Scientist: The target is a glyoxalase-like domain-containing protein from Actinomycetota.

Its sequence is: MGLSEHKVEVVIAVSDLDQARAFYEDQLGLRLGPRQDVEDQGVRYTCAAGTGIFVYLSPDNAGKSSATLAGWFVDDLDETMTDLSSRGVTFEHYDLPGISTDARGVFDDGRLKAAWVKDPDGNTIALTELST

The starting minibinder is: SDDEEDAGLSPEEKKAKRKRRKKQRPNVLDLMKDFLKSHKKWVKDIKKNAPDGEKAKKLKEADDIGNLMMGMIGLALQYLS

Folding the sequences together gives this model.
């Protein structure tokens, strides 16, 4: 039985909630979830299919992981990146063994197409295009 | 949850989408295998050839990229299953 019958949420530590809201709401375009009772401590955003992300104030823990902490699956990565760029989002660039991005920051080796974004604290999120 | 993602799609469109994703999964699995092989070689090269003053920084960089790629690939494989 276990936890598979229950919802799970992404939680991300940030150092400054005003700065985080500018990034997650204004730049990424995430929609505020209903009922934000403790907005000075954290903010929840509602995403597709009942998923969500909770961004909370924890300065000592913000940006401590180099791993991808959350990922969005999008239908059209080029179109999504164009929209996010128009809102001020910049994308990570890599040229290392096993990962080489193009000038926009797109990894595409014909098998998977993805891009990475860092929030203001250096928390890493991914955008991945799955076959539609 | 998948129902909300597929909102606005006809039954036929939902079926075609699932079929395309099933075809992508083996390719992503091959990507995972290729990346792990390349990454292991990269780490070995750093350990063998990096200048002593740069080894820790280069190993950290390789670990960061490994984490970044495996997080993305792992989620993609699960979502495509």
């Amino acid at each position: 039985m276990g936890l598979s019958e229950h919802k799970v949420e992404v939680v991300i530590a940030v150092s400054d909630l005003d700065q985080a809201r500018a990034f997650y709401e204004d730049q990424l375009g995430l929609r505020l979830g209903p009922r934000q009772d403790v907005e000075d401590q954290g903010v929840r955003y509602t995403c597709a299919a009942g998923t969500g992300i909770f961004v909370y104030l924890s300065p000592d823990n913000a940006g401590k992981s180099s791993a991808t902490l959350a990922g969005w699956f999008v239908d059209d990565l080029d179109e999504t990146m164009t929209d996010l760029s128009s809102r001020g989002v910049t994308f990570e660039h890599y040229d290392l063994p096993g990962i080489s991005t193009d000038a926009r920051g797109v990894f595409d080796d014909g098998r998977l197409k993805a891009a990475w974004v860092k929030d203001p604290d250096g928390n890493t999120i991914a955008l991945t295009e799955l076959s539609t | 949850s998948d129902d909300e993602e597929d909102a606005g799609l006809s039954p036929e469109e939902k079926k075609a989408k699932r079929k395309r994703r099933k075809k992508q999964r083996p390719n992503v699995l091959d990507l995972m295998k290729d990346f792990l092989k390349s990454h292991k070689k990269w780490v070995k090269d750093i350990k063998k050839n990096a200048p002593d003053g740069e080894k820790a920084k280069k190993l950290k960089e390789a670990d960061d990229i490994g984490n970044l790629m495996m997080g993305m690939i792992g989620l993609a494989l699960q979502y495509l299953s």

Every structure and binding effect here is a computed prediction, not a measurement.

Should the binder variant with D to N at position 30 and A to S at position 76 be considered a downgrade from its parent, the starting design?

Colleague: No, it is predicted to be essentially a lateral move, so the parent stays. In the binder's first helix, residue 30 only grazes target R111, with or without its charge. In the second helix, A76 has glancing contact with target F73, L112 and L130, while serine settles against L112 with no evident benefit to the pair.

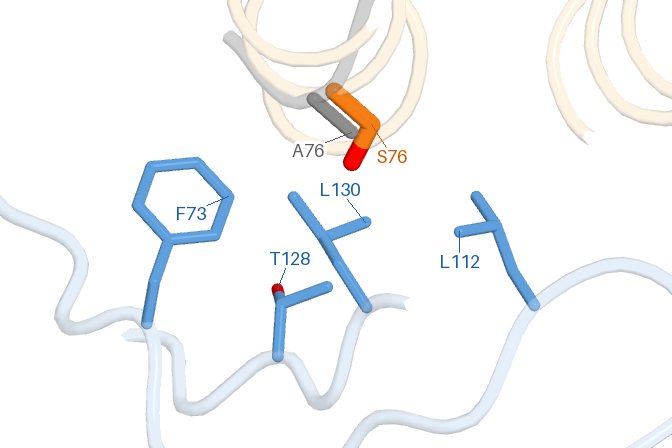
A to S at binder position 76, with the old side chain gray, the new one orange, and target F73, L112, T128 and L130 blue. The close-ups each come from a single predicted structure, whose polar contacts are dashed; some don't hold up in repeat predictions, and the text doesn't count them.

Scientist: Do L to D at position 31 and D to Y at position 64 bring about stronger binding than the parent's?

Colleague: No, predicted binding weakens greatly. In the parent, L31 lies against target F107, R111 and L112, and D64 hydrogen-bonds to target S66. The variant cannot be placed reliably on the target. A charge in a largely greasy patch is a plausible cause, but replacing the S66 partner could matter too.

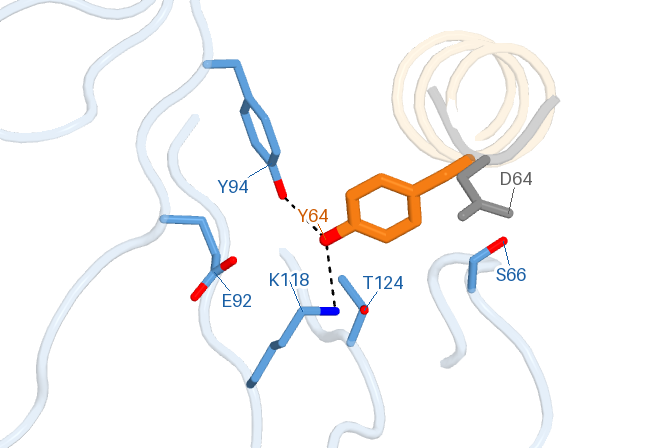
D to Y at binder position 64, with target S66, E92, Y94, K118 and T124.

Scientist: Where does the variant with M to S at position 69 and L to Y at position 80 stand relative to the parent?

Colleague: Far behind in predicted binding. Both sit in the second helix, where M69 contacts target I99, F107 and W116, and L80 meets target L130. No dependable binding mode emerges for the variant. Serine may leave a hydrophobic gap, or tyrosine may fit poorly near the helix end.

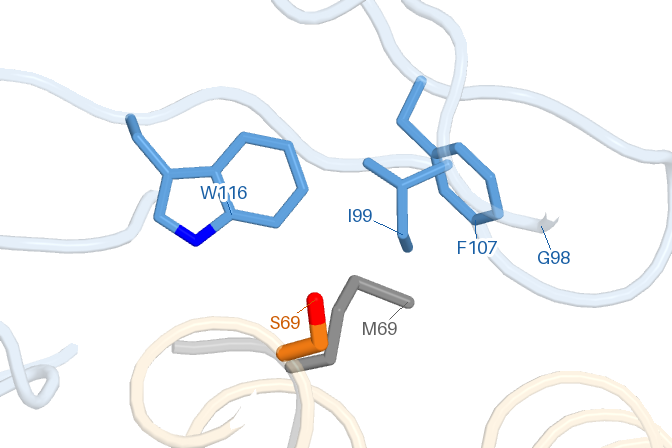
M to S at binder position 69, with target G98, I99, F107 and W116.

Scientist: Is R to Q at position 21, with N to D at position 27, a downgrade?

Colleague: No, the prediction is a sideways step. Glutamine preserves the arginine's hydrogen bond to the backbone of target S131 and also rests against that residue. Binder residue 27 leans on target R111 either way, and the new negative charge forms no salt bridge with it.

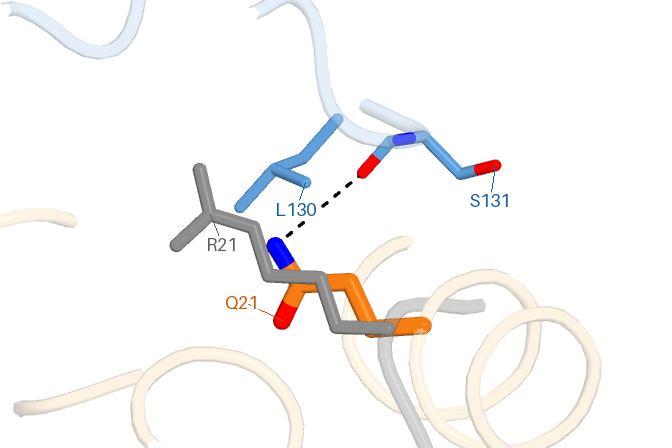
R to Q at binder position 21, with target L130 and S131.

Scientist: Does M to W at position 72 bring about stronger binding?

Colleague: Yes, stronger binding is predicted, and this variant becomes the parent. From the second helix, methionine touches target L112, A114, W116 and A126. Tryptophan gives up A126 but adds target T68 and F107, plus a hydrogen bond to target T128. Its broad ring probably covers this hydrophobic stretch of sheet and loop more fully, while its NH offers a donor that methionine lacks.

The surroundings adjust as well. Binder L75 gains contact with target A70, binder M69 leaves target F107, and target R111 loses its contact with binder L31 and its backbone hydrogen bond with binder Q24.

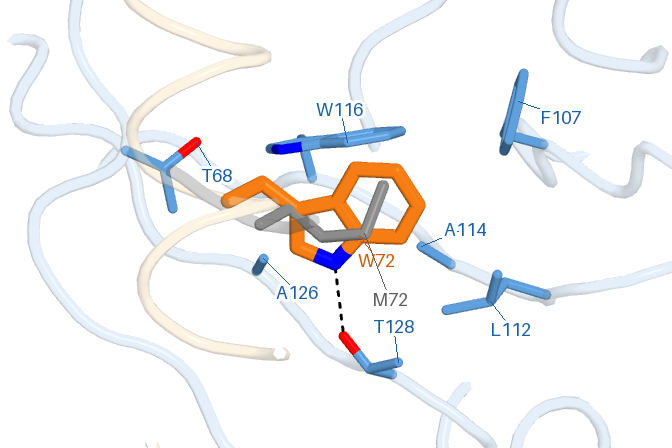
M to W at binder position 72, with target T68, F107, L112, A114, W116, A126 and T128.

Scientist: Where do S to I at position 1 and D to Y at position 30 leave the binder?

Colleague: Far behind the parent, by prediction. S1, in the opening loop, just brushes target A49, and isoleucine finds no lasting partner. Binder residue 30 still only skims target R111. These contacts do not explain so large a loss.

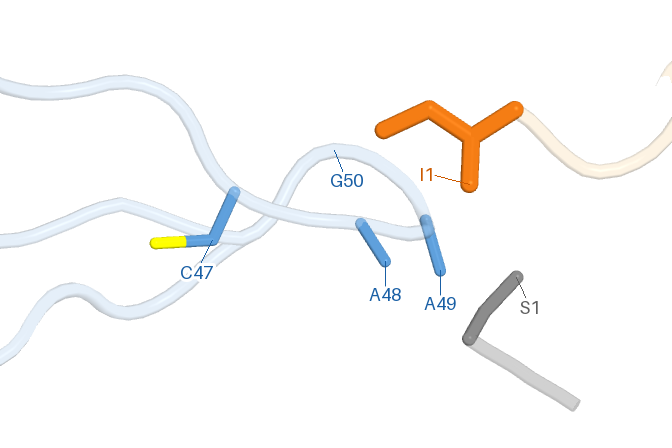
S to I at binder position 1, with the old binder laid onto the new pose and target C47, A48, A49 and G50 drawn.

Scientist: Should P to K at position 26, with P to T at position 51, count as a downgrade?

Colleague: No, it is a predicted upgrade, and both changes carry forward. Neither position holds a steady contact with the target before or after, so the contacts offer no explanation. Position 26 lies within the first helix, where removing proline restores a backbone NH and may steady the fold. The loop change at 51 could also contribute.

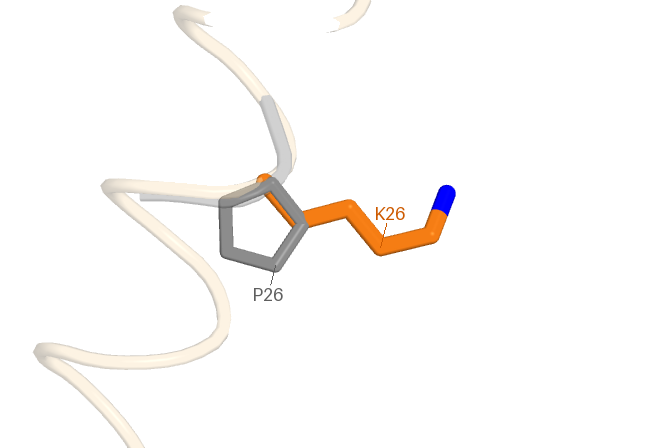
P to K at binder position 26, with no target residue close enough to draw.

Scientist: Do R to K at position 20 and G to A at position 71 strengthen binding?

Colleague: No, computed binding roughly matches the parent's. Either basic side chain at 20 lies against target T132. Alanine at 71 makes fuller contact with target T68 than glycine does, but the pair brings no net gain and is not kept.

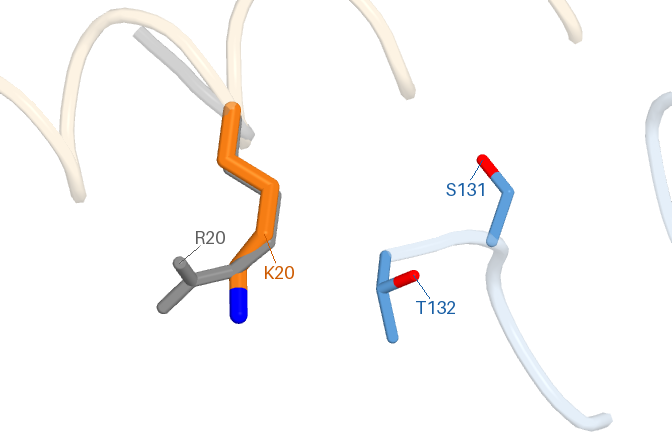
R to K at binder position 20, with target S131 and T132.

Scientist: Where does A to M at position 76 stand against the parent?

Colleague: About level in the prediction, so alanine stays. A76 now rests on target F73, and methionine extends to target L112 and T128 as well. The cost of ordering a long, flexible side chain may offset that extra contact.

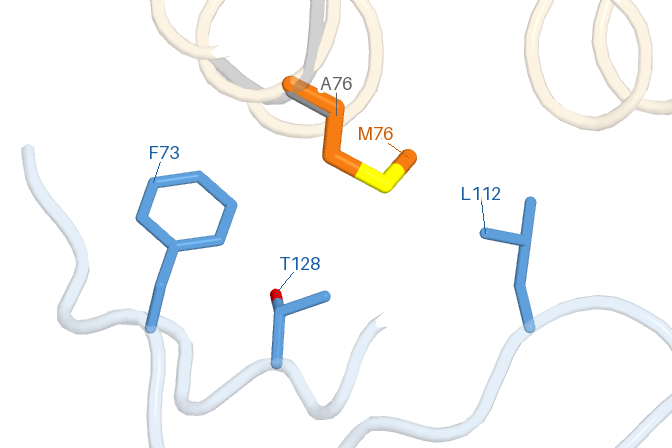
A to M at binder position 76, with target F73, L112 and T128.

Scientist: Is K to R at position 23 a step down?

Colleague: No, it is modelled as a lateral move. This first-helix lysine has no stable partner on the target, whereas arginine hydrogen-bonds to the backbone of target T132. That residue ends the chain, where a bond may be too mobile or too exposed to water to add much.

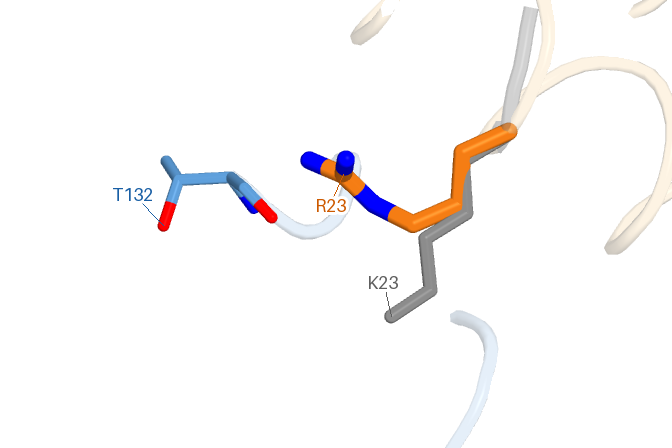
K to R at binder position 23, with target T132.

Scientist: Do L to A at position 68 and L to F at position 75 give stronger binding?

Colleague: No, binding is expected to be much weaker. Binder L68 nestles against target Y94 and W116 and makes a backbone hydrogen bond to target T68, while binder L75 meets target A70. The variant's placement is uncertain. Alanine may be too short to reach the aromatic rings, phenylalanine may crowd the strand, or both.

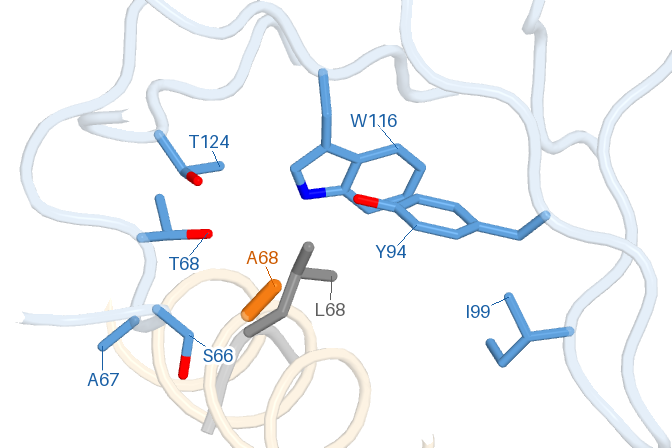
L to A at binder position 68, with target residues including T68, Y94 and W116.

Scientist: How does the variant with V to I at position 28 and L to Y at position 68 compare with the parent?

Colleague: It is predicted to fall far behind. In the parent, V28 touches target L112 and L68 sits against target Y94 and W116, but the variant yields no trustworthy complex. Tyrosine's rigid ring and hydroxyl may suit that site poorly, though the added bulk at 28 cannot be ruled out.

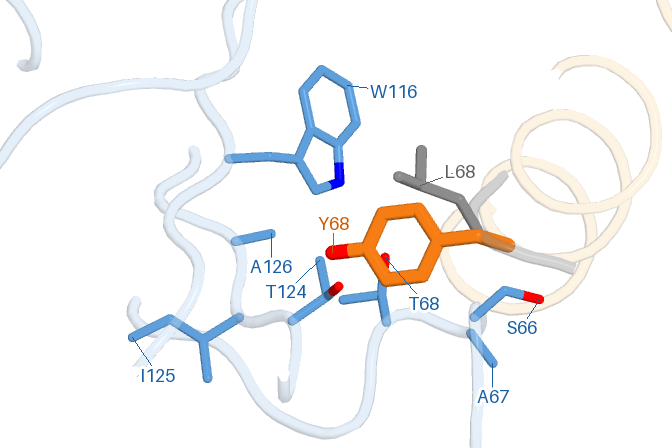
L to Y at binder position 68, with the variant laid onto the parent's pose near target T68, W116 and T124.

Scientist: Should G to S at position 71, with L to I at position 75, be considered a downgrade?

Colleague: No, the prediction is an upgrade, and this is the new parent. Binder G71 hardly reaches target T68, but serine contacts target A67 and T68 and hydrogen-bonds to the T68 backbone. One helical turn along, isoleucine keeps leucine's contact with target A70 and adds target T68 and F73. A small hydroxyl seems to suit the loop backbone, and isoleucine's earlier branch may fit the adjoining strand, but neither change is tested alone.

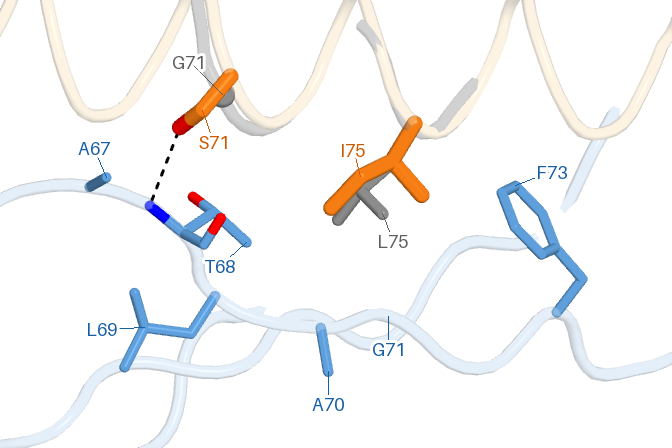
G to S at binder position 71 and L to I at position 75, with target residues including A67, T68, A70 and F73.

Scientist: On this parent, does A to M at position 76 bring about stronger binding?

Colleague: No, predicted binding is again about the same. Methionine adds target L112 and T128 to alanine's contact with target F73, but binder V28 loses its hold on L112. One contact may simply be replacing another.

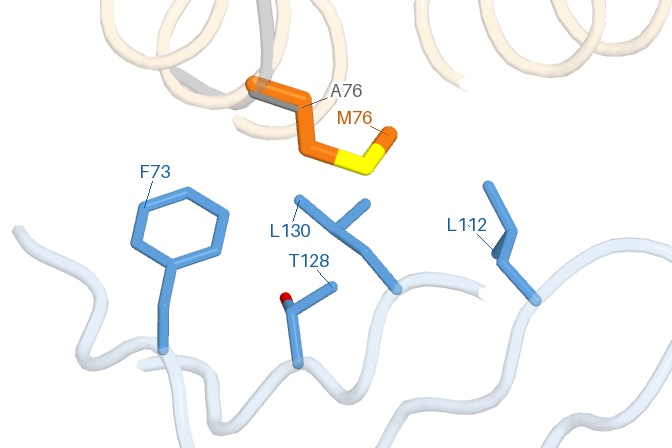
A to M at binder position 76, with target F73, L112, T128 and L130.

Scientist: Where do K to R at position 23 and L to F at position 31 put the binder?

Colleague: Level with the parent in modelled binding, so neither is kept. Arginine again gains a bond to the backbone of target T132, and phenylalanine covers target F107 and L112 as leucine does. Elsewhere, binder L68 gains packing against target T68, while binder V28 and E61 part from target L112 and L96, respectively. Position 31 appears to tolerate either hydrophobic side chain.

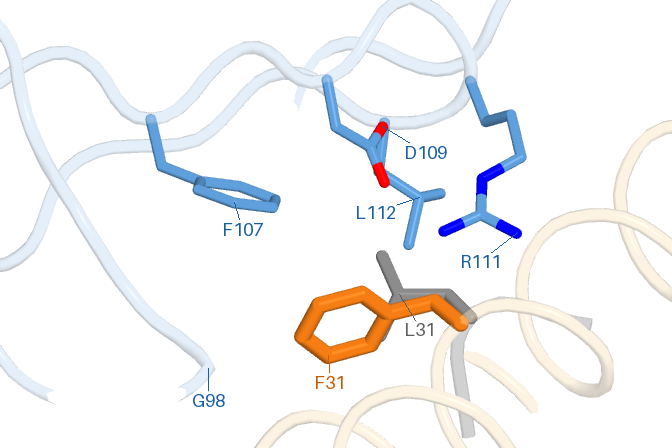
L to F at binder position 31, with target G98, F107, D109, R111 and L112.

Scientist: Is W to F at position 42, with L to W at position 68, a downgrade?

Colleague: Yes, a predicted downgrade. In the first helix, W42 spans target L96 and P97, whereas phenylalanine reaches only P97. Tryptophan at 68 keeps target Y94, W116 and the backbone bond to target T68, and trades target T124 for L96 and I99.

Binder D64 gains a backbone hydrogen bond to target S66, and binder W72 reaches target A126. However, binder F35, E61 and I65 lose target G98, L96 and Y94, respectively. The smaller ring at 42 or the larger one at 68 may unsettle the fit along that target loop.

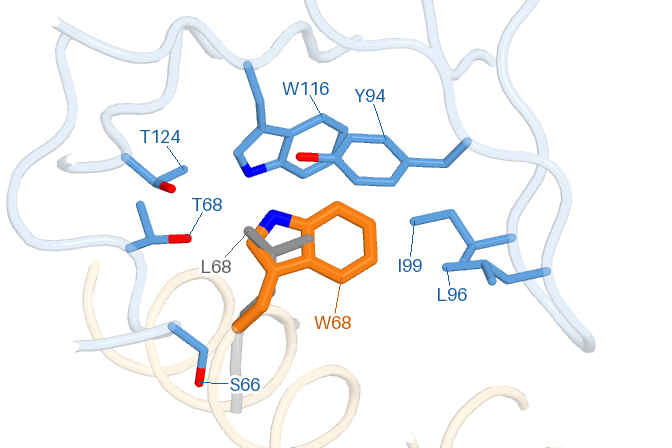
L to W at binder position 68, with target S66, T68, Y94, L96, I99, W116 and T124.

Scientist: Which design comes out best overall?

Colleague: The one carrying P to K at 26, P to T at 51, G to S at 71, M to W at 72 and L to I at 75. It is predicted to bind far better than the start, with a confidently modelled interface.

Its sequence is: SDDEEDAGLSPEEKKAKRKRRKKQRKNVLDLMKDFLKSHKKWVKDIKKNATDGEKAKKLKEADDIGNLMMSWIGIALQYLS

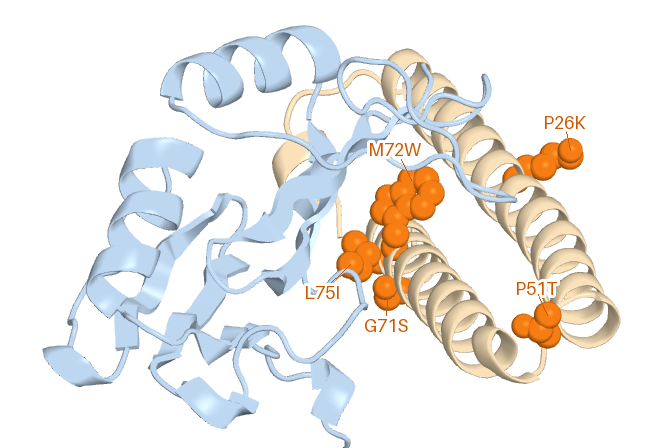
The whole final complex, with the target pale blue, the binder pale orange, and side chains that differ from the start as orange spheres.

Scientist: What does this target want from a binder?

Colleague: The predictions favor a mostly hydrophobic second helix laid across the target's strands and neighboring loops. Tryptophan at binder position 72 has the clearest support, combining broad packing with a hydrogen bond to target T128. Serine at 71 and isoleucine at 75 are favored together, beside target T68. Leucine at 68 and methionine at 69 cover target W116, and every variant replacing either fares worse, though always with a second change.

In the binder's first helix, the favored design has a hydrophobic residue at 31 against target F107 and L112, and tryptophan at 42 against target L96 and P97. It also retains a salt bridge from binder D34 to target R111, which no variant probes. Replacing the binder's prolines at 26 and 51 together helps without any direct contact.

The likely things to avoid, all inferred from paired changes, are a charge at 31, a small polar residue at 69, and a tiny or aromatic residue at 68. Extra contact is not enough by itself: methionine at 76 and arginine at 23 each touch more of the target without improving predicted binding.